# Designing a minibinder against a two-component response regulator

The target was a two-component response regulator from Bacteroidota.

Target sequence: MKKILLVDDEPNIIMALEYTLRKNNYNIFIARDGEEAILLSEKLQPDLIILDIMMPKVDGYEVLEYLRQHETLKYTTQTIIISAKQKETDVQKALSLGAKEYIKKPFSMKKLLNTVTDLLTPNQ

Starting binder sequence: SNLTVEELTKKARKELKKGDKKFVQDLLNKAKGDAKLPENARNAYLAAAYRIVYENPDKISEETQKKLDDLIEERLKELEAKQ

Computed backbone of the complex, before any changes:
């Protein structure tokens, strides 16, 4: 069962993601900020992190930079960004730091689920 | 919003620990609400109800779980319709 770490401080986003992804047989863990995300990434070694950029203390860009420099997680953990930041420069910054996809809020849960499936389903 | 999801969830845990399931039902009723409640208030009630039901599957009836699932599914459809 693939492990997904959800990193967001909006409870309704967390509810929607957790509800949908659990119904699709993913093992879900939750971090409420970037500091907790780093700690849980080390502990759990998730297959995917779904990450908000705008968080207190440690923001999503700092989490991406941490993952990019990590000796093992940079090869084993993929990242999807979900963010209200709409500017192309924000998108390109996240991608340059290693995010596999950038999904703008508000987002389609169907599109998110398709993206997760594509990233976590190995070569058919 | 008026009460945070954390405050609502904390209160619901306390009431459920006493064996009182009425507060969870109140959260669901307010989450369902009519159009008079602000959207973010209804969302906070729903998120708190979801968290409590998820944390306590043994203490929550199948009927209550179905009510929650139906509300979440409806909310997800509303999000899809907004695009």

All structures and outcomes described here were predicted by computation, and none was measured.

## Variant 1

Binder helix 3 received two changes: A to G at position 44 and R to Q at position 51. A44 had grazed target N12, while R51 had formed a salt bridge with target E18. The variant scored far below the starting design and had no reliable bound arrangement. Either the lost charge pair or glycine's tendency to loosen helices may have contributed.

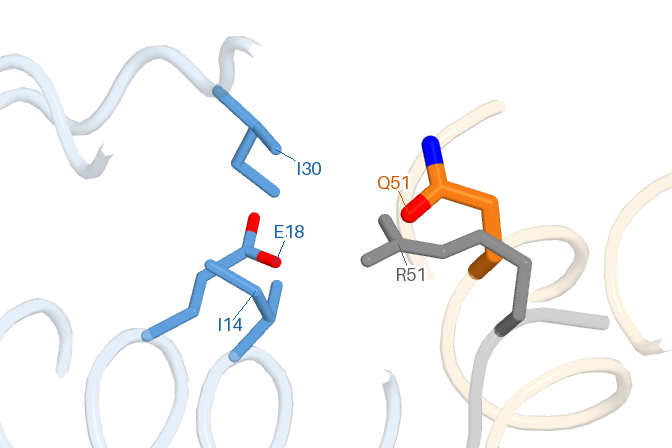
R to Q at position 51 beside target I14, E18 and I30, with the old side chain gray, the new one orange and target residues blue. Each close-up shows one of several predicted models, with close polar atoms joined by dashes; the discussion ignores those that don't recur across predictions.

## Variant 2

The starting design was changed from V to I at position 5, where helix 1 rested against target P11. This was predicted to be beneficial and became the running best. I5 reached target P11 and I14, suggesting that extra hydrophobic bulk suited this patch. Among other shifts, binder E6 met target R32, and binder N43 hydrogen-bonded to target N12.

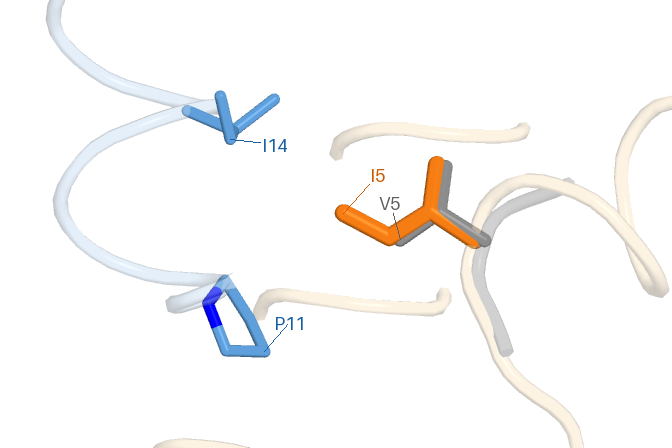
V to I at position 5 beside target P11 and I14, with the old binder overlaid on the new pose.

## Variant 3

Changing E to K at position 6 reversed the charge of a helix 1 residue lying against target R32. The variant scored far below the running best. K6 made no lasting contact and the binder shifted, plausibly because lysine and arginine repel.

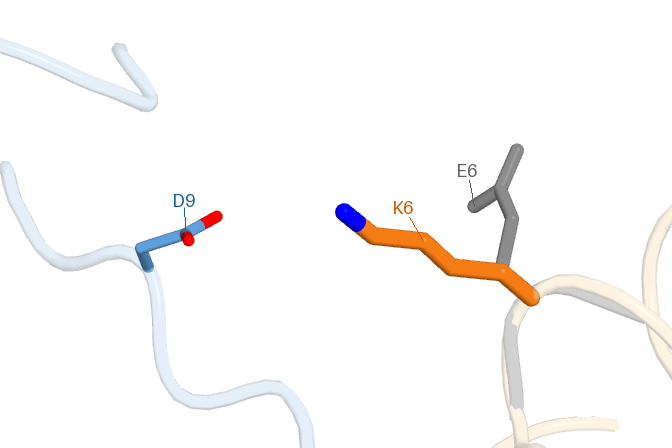
E to K at position 6 near target D9, with the old binder overlaid on the new pose.

## Variant 4

In helix 3, N to I at position 43 replaced an amide that hydrogen-bonded to target N12 and touched target M15. The change was predicted to be deleterious. I43 still met N12 but lost the hydrogen bond and the M15 contact, suggesting that a polar side chain suited this site better.

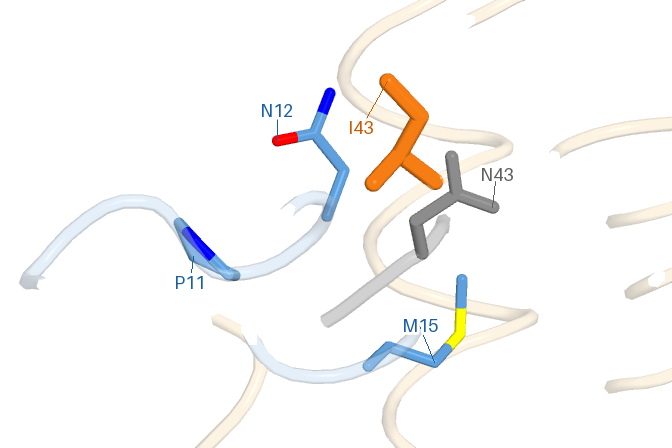
N to I at position 43 beside target P11, N12 and M15.

## Variant 5

The next change was I to F at position 5, which had contacted target P11 and I14. The variant was predicted to bind better and became the running best. F5 touched only P11, but its flat ring may have covered the proline more effectively. Binder A47 and Y50 also regained contacts, while E6 and N43 lost some.

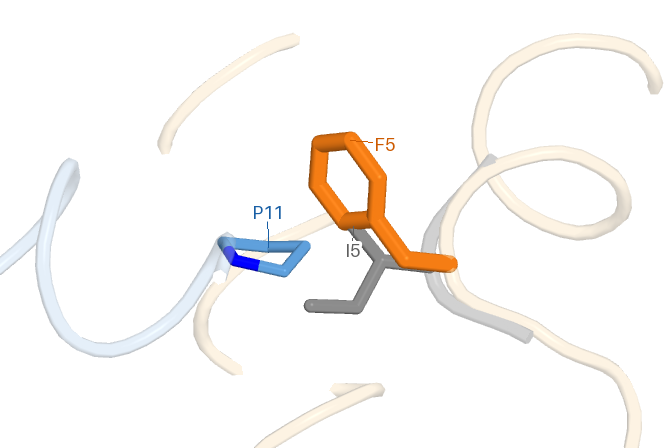
I to F at position 5 beside target P11, with the old binder overlaid on the new pose.

## Variant 6

In helix 4, K to E at position 82 altered a residue with no persistent target contact. The change was predicted to be neutral and was not retained. E82 also stayed clear of the target, which probably explained why its charge mattered little.

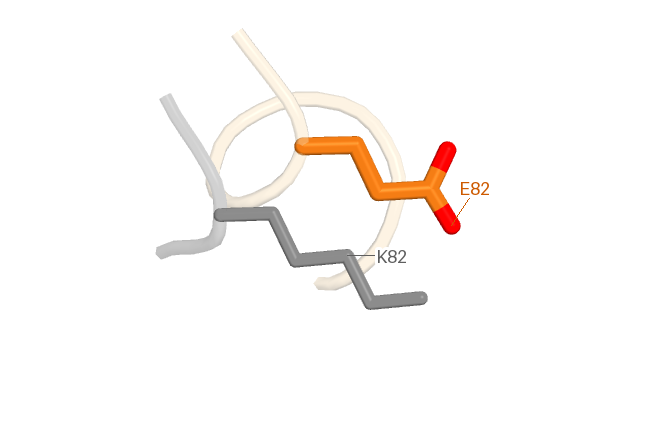
K to E at position 82, with no target residue near enough to show.

## Variant 7

Here R to Q at position 51 was made alone. R51 had paired with target E18 while lying near the positively charged target R32. The variant scored far below the running best and could not be placed confidently on the target. Any relief from repulsion by R32 was apparently outweighed by the cost of exchanging the salt-bridging arginine for a neutral amide.

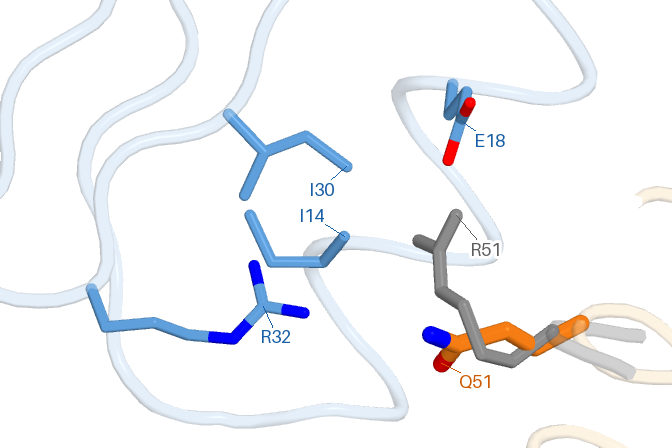
R to Q at position 51 near target I14, E18, I30 and R32, with the variant overlaid on the earlier pose.

## Variant 8

This variant combined F to P at position 5 with R to Y at position 51, replacing the partners of target P11 and E18, respectively. It was predicted to bind far worse, and no dependable complex emerged. Proline can disrupt a helix and tyrosine cannot supply a positive charge, so either change could have been responsible.

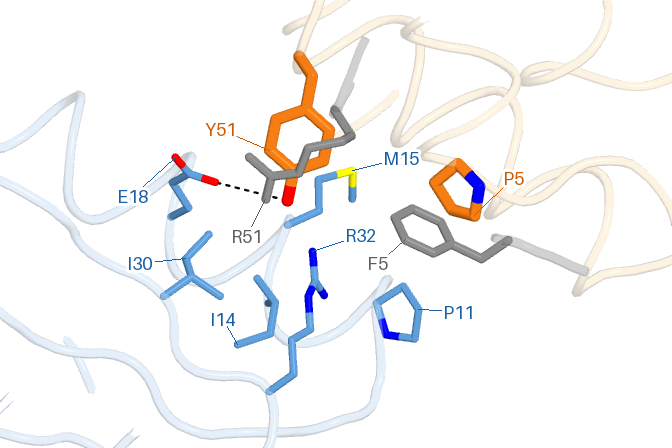
R to Y at position 51 and F to P at position 5, near target P11, I14, M15, E18, I30 and R32.

## Variant 9

At the binder's C-terminus, Q to R at position 83 replaced a loop residue resting on target S108. The variant scored below the running best. R83 only brushed target F107, so the longer, charged side chain seemed to fit this target loop less well.

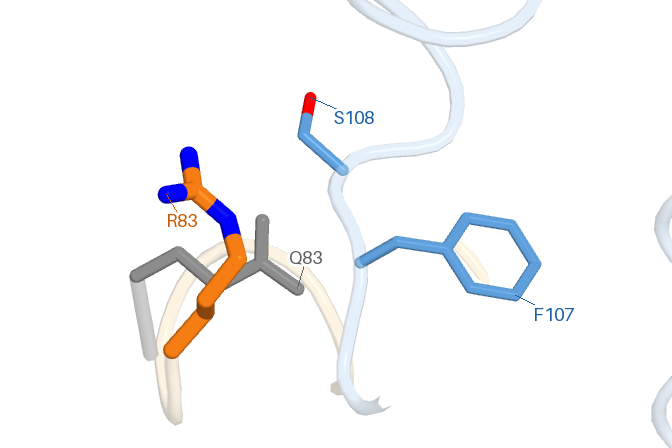
Q to R at position 83 beside target F107 and S108.

## Variant 10

The change L to H at position 46 affected a helix 3 residue packed against target M15. It was predicted to be strongly deleterious. H46 kept that contact, but binder Y50 lost its hydrogen bond to target E18. The polar imidazole was probably a poor partner for the nonpolar methionine.

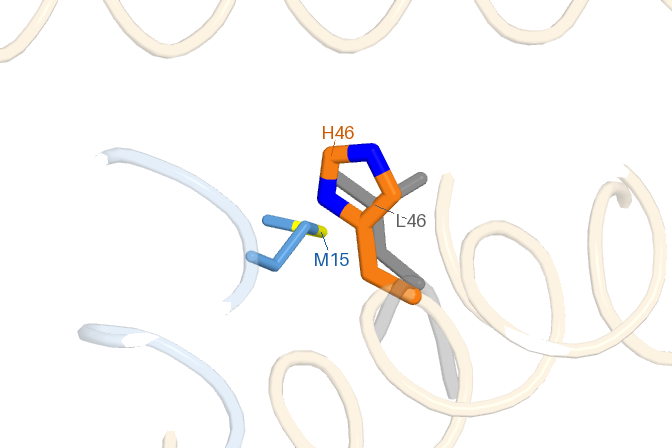
L to H at position 46 beside target M15.

## Variant 11

Also in helix 3, A to V at position 47 enlarged a side chain touching target P11. The variant was predicted to bind worse, although V47 reached both P11 and target M15. The contacts did not explain this, but crowding or valine's lower helix propensity might have.

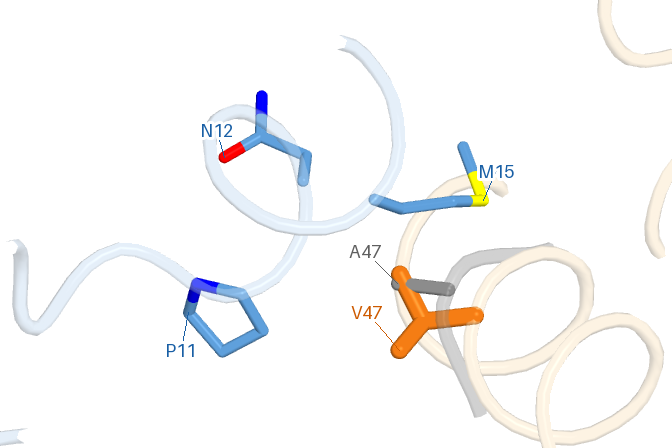
A to V at position 47 beside target P11, N12 and M15.

## Variant 12

In helix 4, E to T at position 80 replaced a hydrogen-bond partner of target S108. The result scored below the running best. T80 only skimmed target S108 and M109, suggesting that a short, uncharged side chain engaged this site poorly.

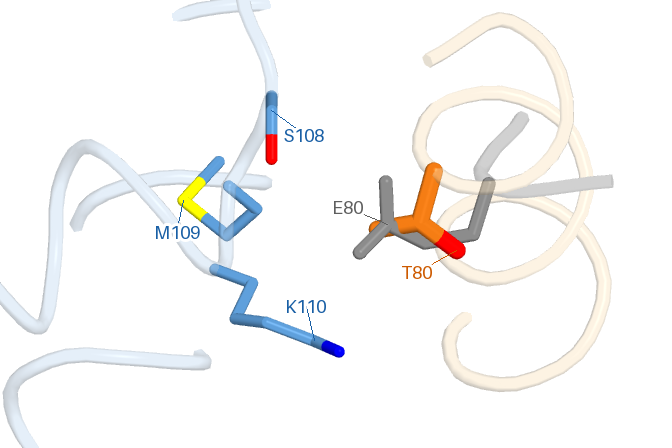
E to T at position 80 beside target S108, M109 and K110.

## Variant 13

The change Y to I at position 50 replaced a helix 3 residue that spanned target M15, E18 and Y19 and hydrogen-bonded to E18. Predicted binding was far worse. I50 retained only M15, and binder F5 and A47 both lost contact with target P11. Tyrosine's broad ring and hydroxyl probably helped seat the wider interface.

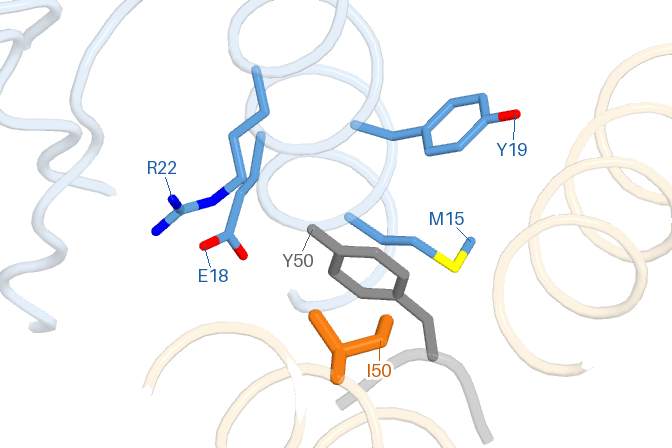
Y to I at position 50 beside target M15, E18, Y19 and R22.

## Variant 14

Two changes came together: N to T at position 43 and I to L at position 72. N43 had touched target N12, and I72, in helix 4, had lain against target M15 and Y19. The variant scored far below the running best and lacked a reliable binding geometry. Altered side-chain shape at either site could have spoiled the fit.

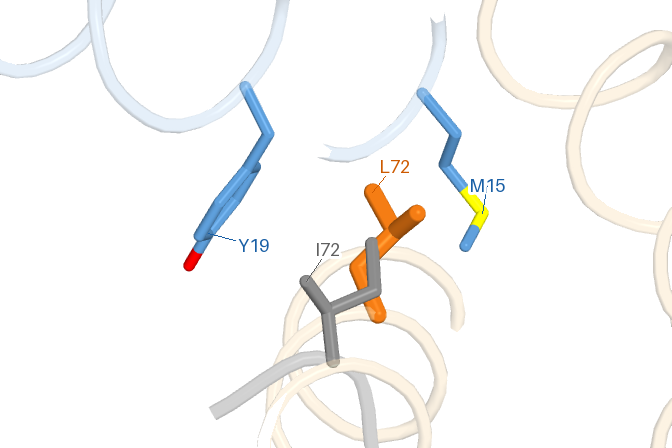
I to L at position 72 beside target M15 and Y19.

## Variant 15

This variant paired Y to V at position 54, in helix 3, with E to D at position 73, in helix 4. Y54 had leaned on target R22, while E73 had packed against and hydrogen-bonded to target Y19. The pair was predicted to be beneficial and gave the new running best.

D73 kept both Y19 interactions and added a salt bridge to target K23, whereas V54 only grazed target E18 and R22. Binder Y50 moved its hydrogen bond from E18 to the Y19 backbone. The new charge pair may have helped, but neither change was tested alone.

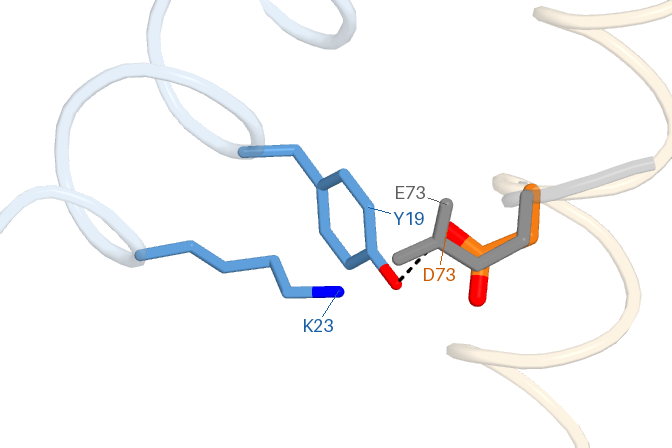
E to D at position 73 beside target Y19 and K23.

## Variant 16

The changes were N to V at position 43, which touched target N12, and D to A at position 73, which engaged target Y19 and K23. Together they scored below the running best. V43 still met N12, but A73 scarcely reached Y19. Losing polar groups at either position may have been costly, even though binder D69 took over the K23 salt bridge.

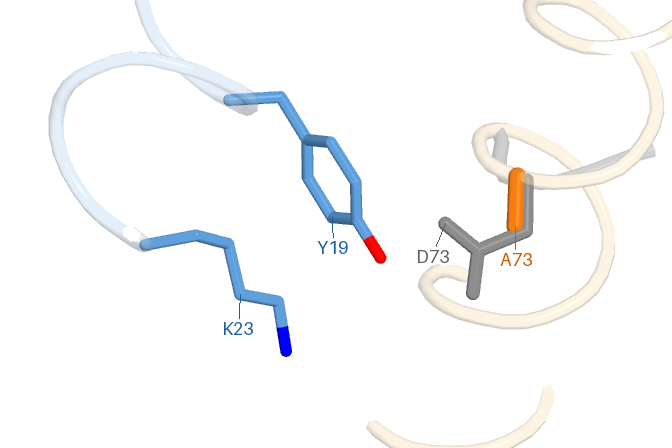
D to A at position 73 beside target Y19 and K23.

## Variant 17

Next came A to T at position 44, in helix 3, and K to E at position 77, in helix 4. Neither old residue had a stable target contact. The variant scored above the running best and replaced it. T44 lightly touched target N12 and E77 made no steady contact, while binder E80 gained packing on target S108 and a hydrogen bond to the target M109 backbone. The benefit may have been indirect and could not be assigned to one change.

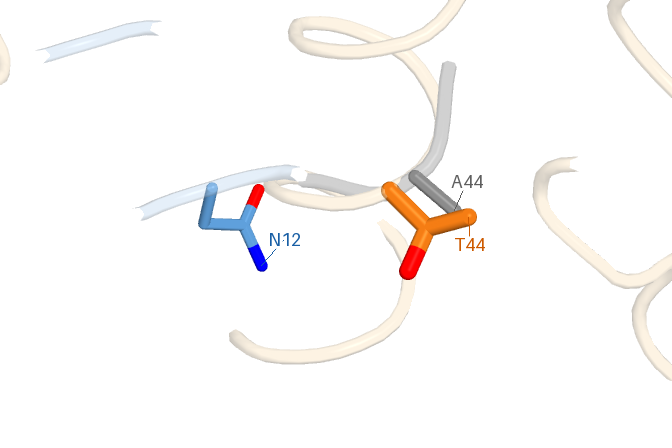
A to T at position 44 beside target N12.

## Variant 18

Changing E to D at position 80 shortened a side chain that contacted target S108, M109 and K110. The effect was predicted to be neutral, so E80 stayed. Of those interactions, D80 kept only the M109 backbone hydrogen bond. Set beside the threonine result, this suggested that the carboxylate mattered more than length.

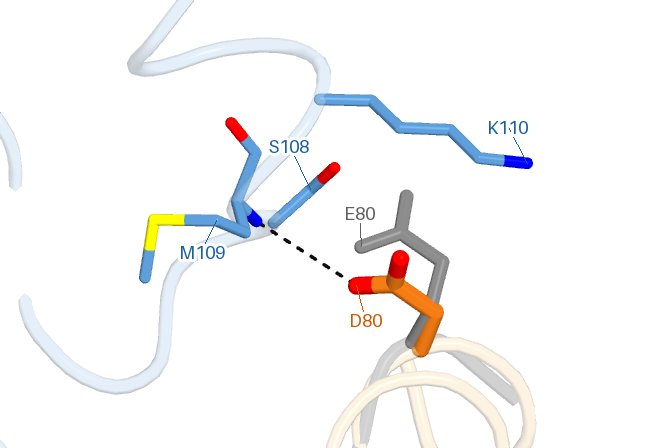
E to D at position 80 beside target S108, M109 and K110.

## Variant 19

The change R to A at position 51 truncated the salt-bridge partner of target E18. It was predicted to be deleterious. A51 had no lasting target contact, again suggesting that the charge pair was useful. The penalty was smaller than with glutamine in an earlier design, a difference the contacts did not explain.

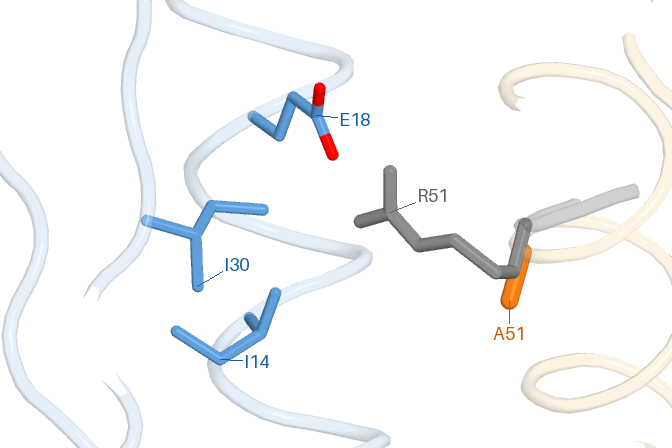
R to A at position 51 near target I14, E18 and I30.

## The final design

Variant 17 was the overall best, scoring far above the start with a confidently predicted interface. It carried V to F at position 5, A to T at position 44, Y to V at position 54, E to D at position 73 and K to E at position 77.

Final binder sequence: SNLTFEELTKKARKELKKGDKKFVQDLLNKAKGDAKLPENARNTYLAAAYRIVVENPDKISEETQKKLDDLIDERLEELEAKQ

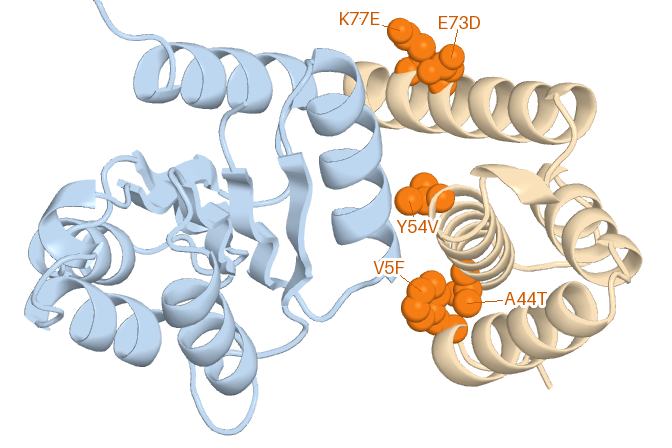
The final complex, with the target pale blue, the binder pale orange and side chains that differ from the start as orange spheres.

## What the predictions favored

The predictions favored nonpolar coverage of target P11, M15 and Y19. On the binder, this meant aromatic F5 and small A47 against P11, L46 against M15, and Y50 spanning M15 and Y19. Binder I72 and L76 extended this packing, although neither was varied alone.

Around that core, the preferred partners were charged or polar: binder R51 for target E18, binder E6 for target R32, and an acid at binder position 80 for target residues 108 to 110. Binder N43 and Q83 outscored their replacements. Binder D73 hydrogen-bonded to target Y19 but, like T44, V54 and E77, was supported only as part of a pair.

The changes to avoid were removing the arginine at position 51, reversing the charge at position 6, and placing histidine at position 46 or isoleucine at position 50. Valine at position 47 was also disfavored, showing that an extra contact did not guarantee better predicted binding.